The target is a plasmid stabilization system protein from Pseudomonas.

Target sequence: MPENYRVEFATAAEHGVVSLEHYLTQQCGRKKAAEMVDQLVMQIVTALASQALVYGVCQEAASLGVTHFREYLPLGQRVLYEVFPSEKLVVVALVIGQRQSIEKQLLDYCLLL

Starting nanobody, numbered sequentially along its chain: EVQLVESGGGVVQPGGSLRLSCAASGFTFSKSDMHWVRQAPGKGPEWVSSISSDGSRILYADSVKGRFTISRDNSKNTLYLQMNSLRPEDTALYYCARTWILLRDGRRLTIRLDYSSQGTLVTVSS

Structure prediction before any mutation:
């Protein structure tokens, strides 16, 4: 039986997913965009619920002094998350594209808490 | 109280077919999105397919698209996975799961997968 952490999406991460869906809607239409976003969300939840501690620390965030986020890279996205083992909880803090500024996104995360 | 019991696994040769079933009880099956997840020996769990509560929205992992078909029968509280053109890399323990979305204050959404306890083993070998 797989390890079964709860996966919570913080407000900034939800905004990232919505922004991605809007972008993909413009590129390939609403139906395809929704399918791609749903697939991304299922990959995030399946992987992090069972393998939260397998992925390494986000080096870009660490270079800015933020050392507690891990990074998972599904489908060309960057997923920053934190693990709370005593609560069996994963909090997805950010879902961002490769070109987005980590510093700006971390500020948005803090303001949206 | 939530119970998910799979059946239909077995040993099959490459190119063969199997149909998995998942009998559900202890929750309102017709209001839950359902999923198949598999775990190959020595690997982490891999999402395979999802189906919405009313069956209108279906998703497949790229590795199984075109070969597997997910379906559900809400009158029988049963989820199915028809697996065709099976390959050795499909060898895994297959679990059904439901999504449970926990209500919370504010904007946060908590997603939890409730897996079956045992799964059903599919072995594809010559």
């Amino acid at each position: 039986m797989p390890e079964n952490y709860r996966v919570e999406f913080a407000t900034a991460a939800e905004h990232g997913v919505v922004s991605l869906e809007h972008y993909l809607t413009q590129q390939c239409g609403r139906k395809k965009a929704a399918e791609m976003v749903d697939q991304l969300v299922m990959q995030i939840v399946t992987a992090l619920a069972s393998q939260a501690l397998v992925y390494g620390v986000c080096q870009e965030a660490a270079s800015l002094g933020v050392t507690h986020f891990r990074e998972y890279l599904p489908l060309g996205q960057r997923v920053l998350y934190e693990v709370f083992p005593s609560e069996k909880l994963v909090v997805v803090a950010l879902v961002i594209g490769q070109r987005q500024s980590i510093e700006k996104q971390l500020l948005d995360y803090c303001l949206l808490l | 109280e939530v119970q998910l019991v799979e059946s239909g696994g077995g040993v099959v040769q490459p190119g063969g077919s199997l149909r998995l079933s998942c009998a559900a009880s202890g929750f309102t099956f017709s209001k839950s999105d359902m999923h198949w997840v598999r775990q190959a020996p020595g690997k982490g769990p891999e999402w395979v397919s999802s189906i919405s509560s009313d069956g209108s929205r279906i998703l497949y992992a790229d590795s199984v698209k075109g070969r597997f078909t997910i379906s559900r029968d809400n009158s029988k509280n049963t989820l199915y996975l028809q697996m065709n053109s099976l390959r050795p890399e499909d060898t895994a323990l297959y679990y059904c799961a439901r999504t449970w979305i926990l209500l919370r204050d504010g904007r946060r959404l908590t997603i939890r997968l409730d897996y079956s306890s045992q799964g059903t083993l599919v072995t594809v070998s010559s």

Every structure here is predicted, and every binding outcome is computed from the modelled interface rather than measured.

## Candidate 1

Problem: What does L109F do to the starting binder?

Solution: Predicted affinity is about the same, so leucine stays. Both residues make a backbone-to-backbone hydrogen bond with target F9. Phenylalanine adds packing against target F9 and E14, but the backbone bond to E14 disappears, as does binder R104's salt bridge with target E8. Gains and losses may cancel.

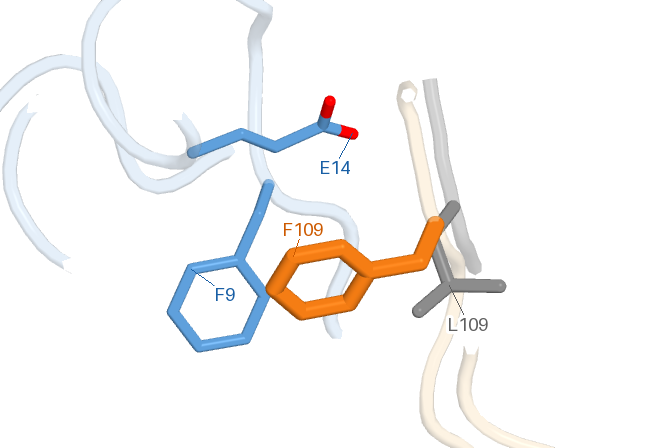
L109F near target F9 and E14, with the old side chain gray, the new one orange and target residues blue. These views use one predicted model apiece and draw its polar contacts as dashes; the discussion ignores those that don't recur across predictions.

## Candidate 2

Problem: Does removing a methyl group with T110S matter?

Solution: The edit is expected to help and is carried forward. Threonine rests against target R6, while serine reaches both R6 and E8. The smaller side chain may fit more easily between these neighbors on the target strand.

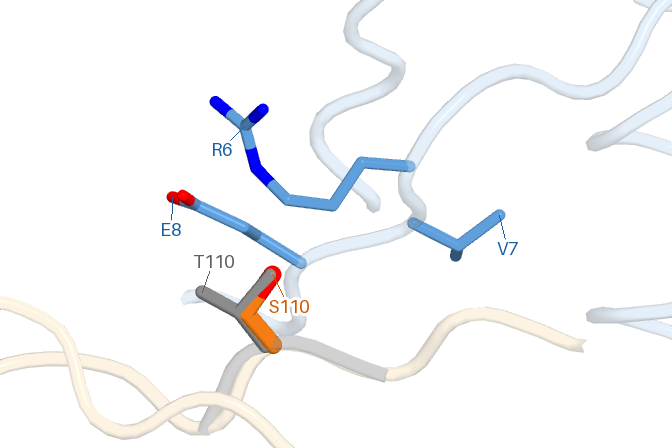
T110S beside target R6, V7 and E8.

## Candidate 3

Problem: How does I111Y compare with the best design so far?

Solution: Predicted affinity hardly moves, and the edit is set aside. Tyrosine keeps the backbone bond with target V7 and extends the packing from target V45 to F9 and V41. Binder L109, however, loses its bond to target E14, possibly offsetting the added hydrophobic contact.

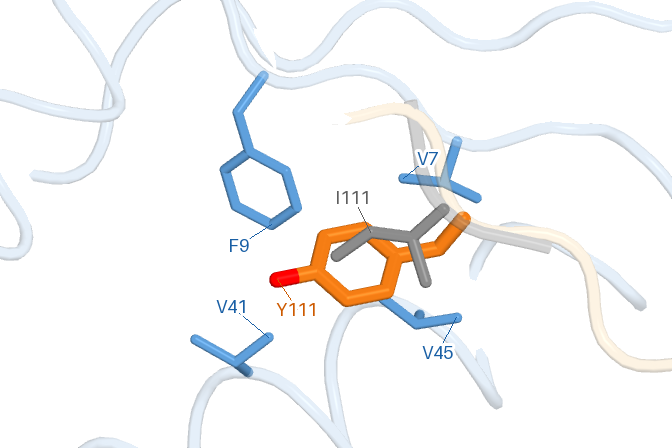
I111Y among target V7, F9, V41 and V45.

## Candidate 4

Problem: What follows from L109V?

Solution: Predicted affinity is lower, so leucine remains. Its backbone hydrogen bonds to target F9 and E14 give way to glancing contacts with valine. Branching right beside the backbone may disturb how this stretch lies against the target.

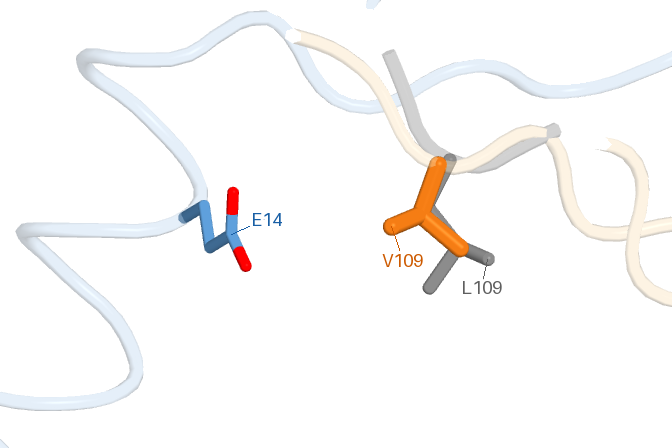
L109V beside target E14.

## Candidate 5

Problem: R107K exchanges one positive side chain for another. What happens?

Solution: No real change in binding is expected, and arginine stays. Arginine has no stable target partner, while lysine's backbone hydrogen-bonds to target T11, apparently to little effect.

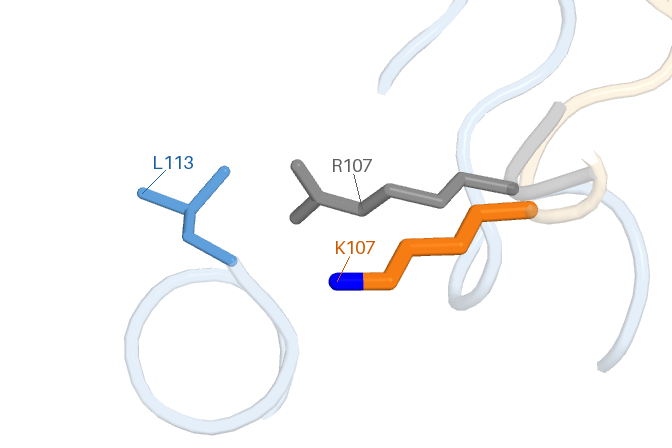
R107K shown with the target's L113.

## Candidate 6

Problem: How does the binder respond to L113S?

Solution: Predicted affinity is far lower, and the edit is dropped. Leucine lies against target M42 and V45 and bonds through its backbone to target N4. With serine, the binder cannot be placed reliably, so there are no new contacts to interpret. A small polar residue probably cannot replace this hydrophobic anchor.

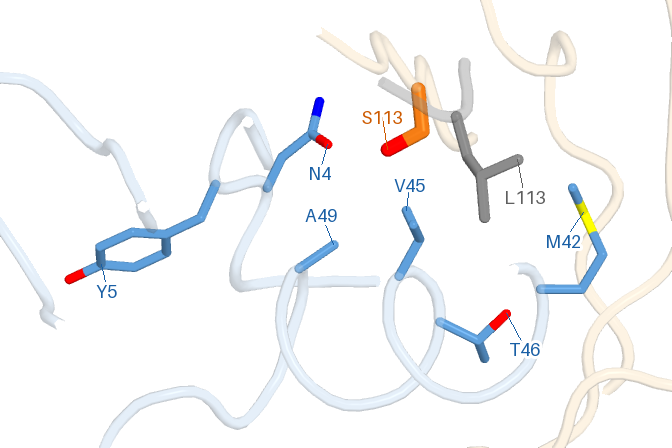
L113S with nearby target residues, including N4, M42 and V45.

## Candidate 7

Problem: What is the combined effect of D105G + I111Y + R112L?

Solution: Together they are expected to help, and all three join the best design so far. Tyrosine again adds target F9 and V41 to isoleucine's contacts. Binder position 105 has no lasting contact either way, and L112 only brushes target N4, Y5 and R6, where arginine brushed N4. Since I111Y alone changes little, no single edit can take the credit.

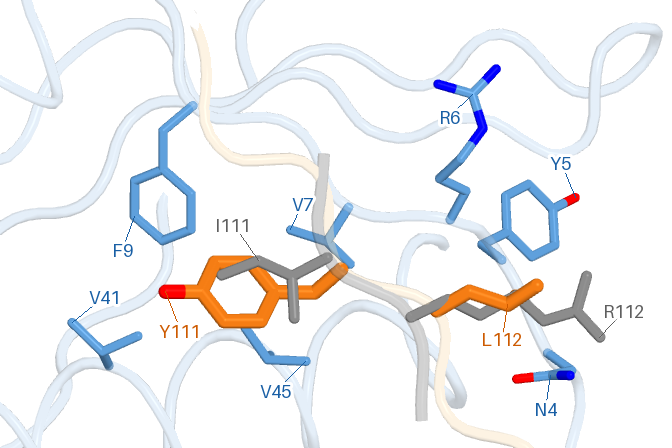
I111Y + R112L beside target N4 through V7, F9, V41 and V45.

## Candidate 8

Problem: Where does L103S + R108D + Y111I lead?

Solution: Predicted affinity falls, so none is kept. Binder R108 forms a salt bridge with target E8 and meets F9 and A10, whereas aspartate only grazes F9. Isoleucine gives up tyrosine's packing against target F9 and V41, and position 103 has no regular partner before or after. Either loss could contribute, but the edits are not separated.

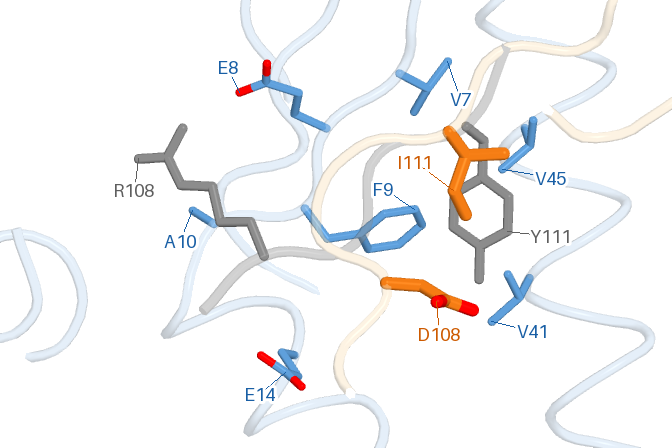
Y111I + R108D near target E8, F9, A10, V41 and V45.

## Candidate 9

Problem: What does Y115N change?

Solution: It is expected to hurt, and tyrosine stays. Tyrosine lightly touches target M1, E3, N4 and T46. Asparagine gains a hydrogen bond to N4, but binder P45 loses its packing against target P2 and S50. The ring may help position the surrounding interface.

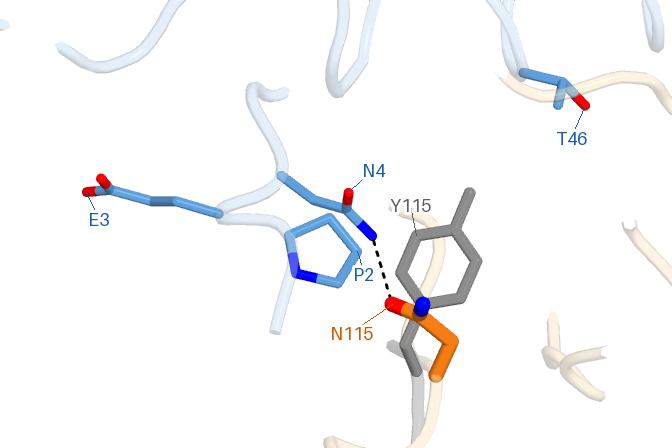
Y115N near target P2, E3, N4 and T46.

## Candidate 10

Problem: How does L102Y + R108D + Y111I fare?

Solution: This candidate has lower predicted affinity and is discarded. Aspartate puts a negative charge near target E8, replacing a salt bridge with likely repulsion. Isoleucine again gives up target F9 and V41, and position 102 loses a faint contact with target R6, although binder Y115 gains packing against target N4. Candidate 8 shares both R108D and Y111I, so their effects remain entangled.

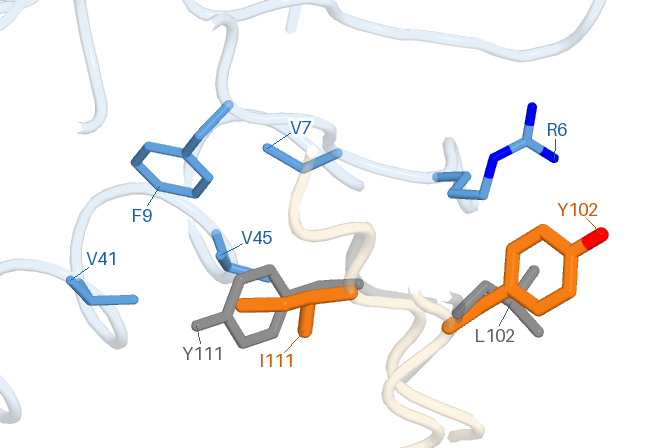
Y111I + L102Y with target R6, V7, F9, V41 and V45.

## Candidate 11

Problem: What comes of R104G + L109N + L112I?

Solution: Predicted affinity holds level, and the edits are not adopted. Glycine removes a positive charge near target R6, and isoleucine packs against R6 more fully than leucine. Both look favorable, so the contacts do not explain the result. Asparagine preserves the bonds to target F9 and E14, which use the binder's backbone.

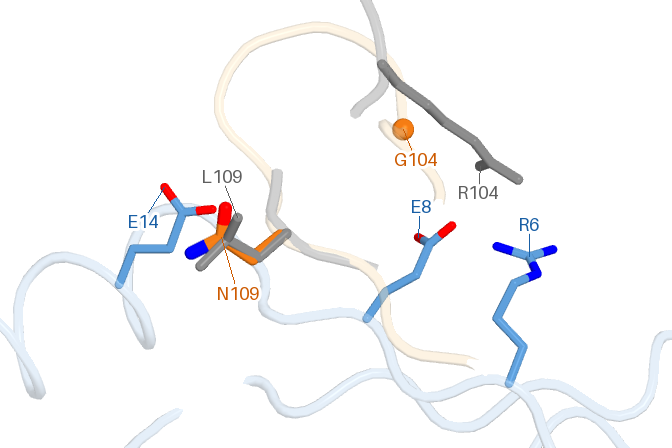
L109N + R104G near target R6, E8 and E14.

## Candidate 12

Problem: What does proline do in Y115P?

Solution: It lowers predicted affinity, so tyrosine remains. Proline settles against target M1 in place of tyrosine's scattered light contacts, while binder P45 loses target P2. As with asparagine, removing the aromatic ring may shift how this region sits.

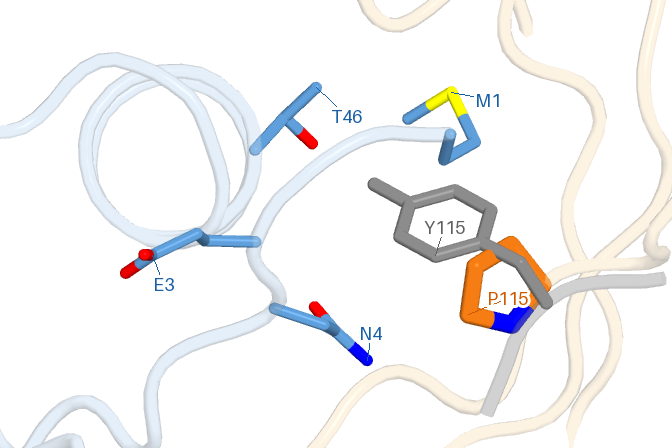
Y115P beside target M1, E3, N4 and T46.

## Candidate 13

Problem: L59R replaces a hydrophobic residue with a charged one. Which way does it go?

Solution: Predicted affinity is higher, and the edit enters the best design so far. Arginine keeps leucine's packing against target E35 and D38 and adds a salt bridge with D38, plausibly suiting this acidic helix face. Elsewhere, binder P45 and W47 gain backbone bonds to target Q43, and binder D62 to target Q39, while some packing against target P2 and S50 is lost.

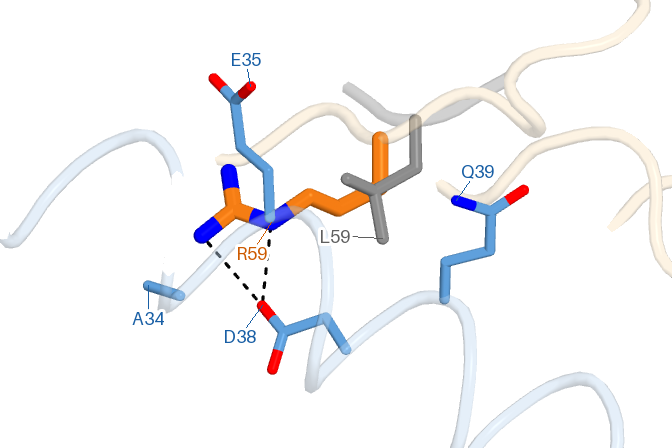
L59R facing target A34, E35, D38 and Q39.

## Candidate 14

Problem: What is the effect of Y111G?

Solution: Glycine is expected to hurt and is not kept. The backbone bond with target V7 survives, but packing against target F9, V41 and V45 vanishes, and binder S110 loses target R6. New contacts from binder L109, D114 and Y115 apparently fall short. Given the similar results for isoleucine and tyrosine in candidate 3, this site seems to need hydrophobic bulk.

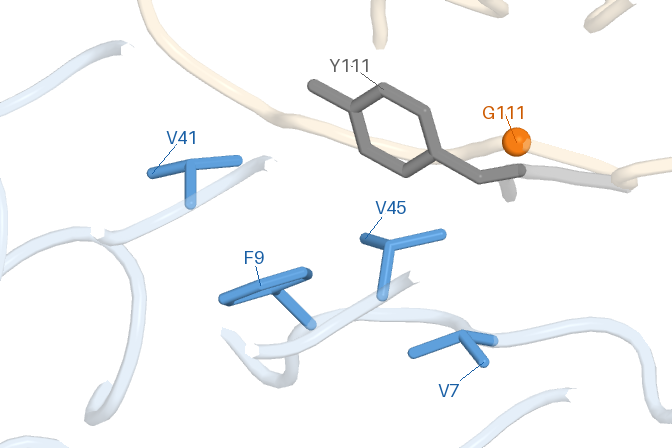
Y111G among target V7, F9, V41 and V45.

## Candidate 15

Problem: Does adding a charge with L109K make a difference?

Solution: Expected binding is essentially unchanged, and leucine stays. In the best design so far, L109 only skims the target. Lysine restores the backbone bonds to target F9 and E14 without a net gain, so these bonds alone cannot explain the outcomes at this position.

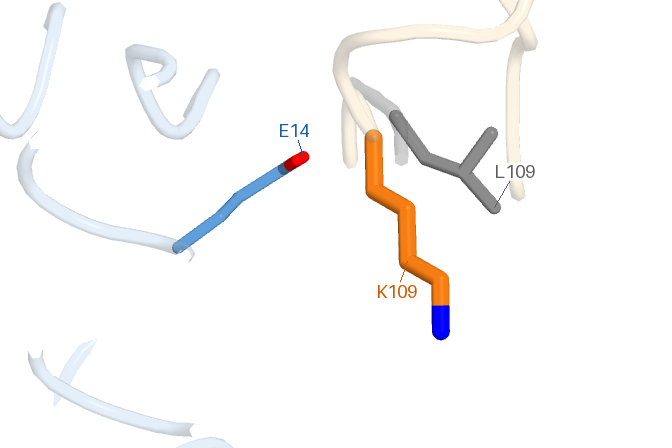
L109K beside target E14.

## Candidate 16

Problem: How does R59K compare?

Solution: Predicted affinity drops, so arginine is retained. Lysine keeps the salt bridge and packing with target D38 but no longer lies against E35. Binder H35 also loses target M42, and binder D62 trades a hydrogen bond to target Q39 for a salt bridge with target K32. Arginine's broad, flat tip may matter alongside its charge.

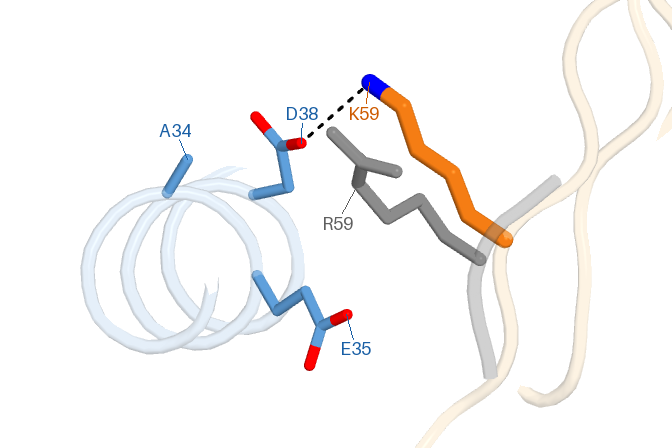
R59K facing target A34, E35 and D38.

## Candidate 17

Problem: What happens with S110Y?

Solution: The edit is expected to hurt and is left out. Serine rests against target R6, whereas tyrosine contacts target E8 instead. The ring may be too large to sit where serine does.

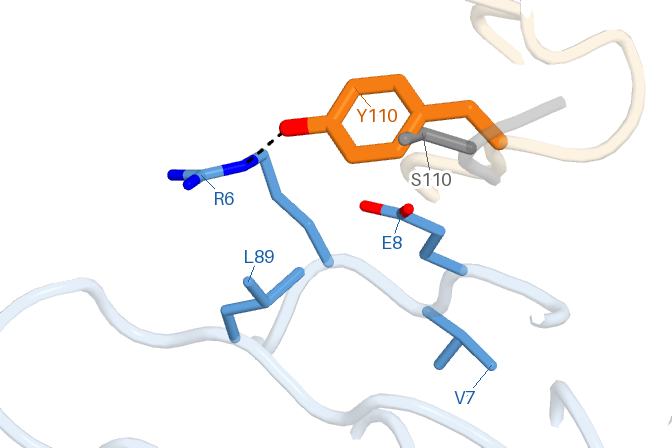
S110Y near target R6, V7, E8 and L89.

## Candidate 18

Problem: What does R57N + R59N + R108H do?

Solution: The combination is expected to hurt greatly, and none of it is kept. Binder positions 57 and 59 both lose their salt bridges with target D38. N59 instead hydrogen-bonds to the backbone of target E35, and H108 to that of target F9, where R108 only grazed target E14. Lost charge pairing is a likely cause, though no edit is isolated.

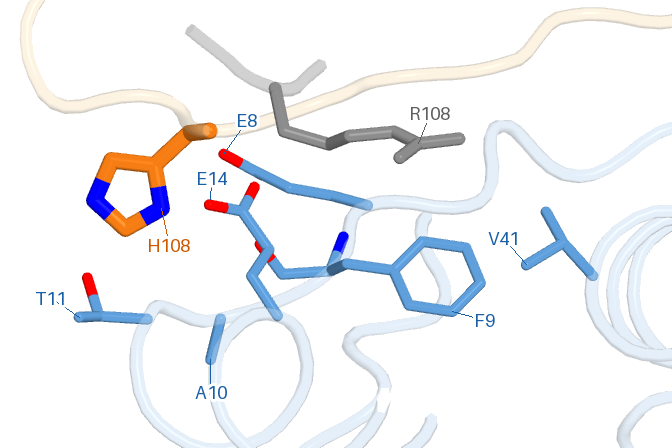
R108H near target E8 through T11, E14 and V41.

## Candidate 19

Problem: How does S110K turn out?

Solution: Lysine gives lower predicted affinity, so serine stays. Like tyrosine, it exchanges contact with target R6 for packing against target E8, and no salt bridge appears. With threonine also trailing serine, small size is the simplest inference.

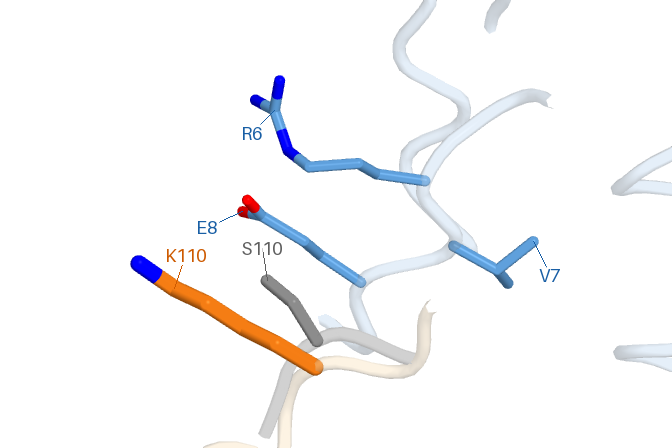
S110K beside target R6, V7 and E8.

## The final design

The best design overall comes from candidate 13 and carries L59R + D105G + T110S + I111Y + R112L. Its predicted affinity is far higher than that of the starting binder, and its interface is modelled with moderate confidence.

Final sequence: EVQLVESGGGVVQPGGSLRLSCAASGFTFSKSDMHWVRQAPGKGPEWVSSISSDGSRIRYADSVKGRFTISRDNSKNTLYLQMNSLRPEDTALYYCARTWILLRGGRRLSYLLDYSSQGTLVTVSS

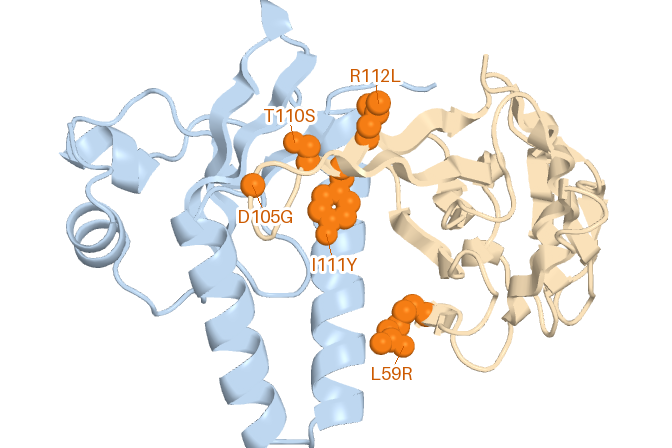
The final complex, with the target pale blue, the binder pale orange and side chains that differ from the start as orange spheres.

## What the predictions favor

Opposite target E35 and D38, the predictions favor arginines at binder positions 57 and 59, with arginine preferred over both leucine and lysine at 59. Around target F9, V41 and V45, they favor hydrophobic bulk from binder L113 and a large residue such as tyrosine at 111. Binder H35, V37, P45 and W47 also contact the helix bearing target M42 and T46, although no candidate tests them.

Along the target strand, the favored binder pairs its backbone with target V7 and places a small serine at 110, beside target R6. Binder position 109 accepts varied side chains, while 115 does best with tyrosine among those tried. Binder G105 and L112 are supported only in combination with Y111.

The predictions argue against valine at binder position 109, large residues at 110, glycine at 111, asparagine or proline at 115, and especially serine at 113. Combined edits also suggest avoiding a negative charge near target E8 and the loss of the positive charges facing target D38.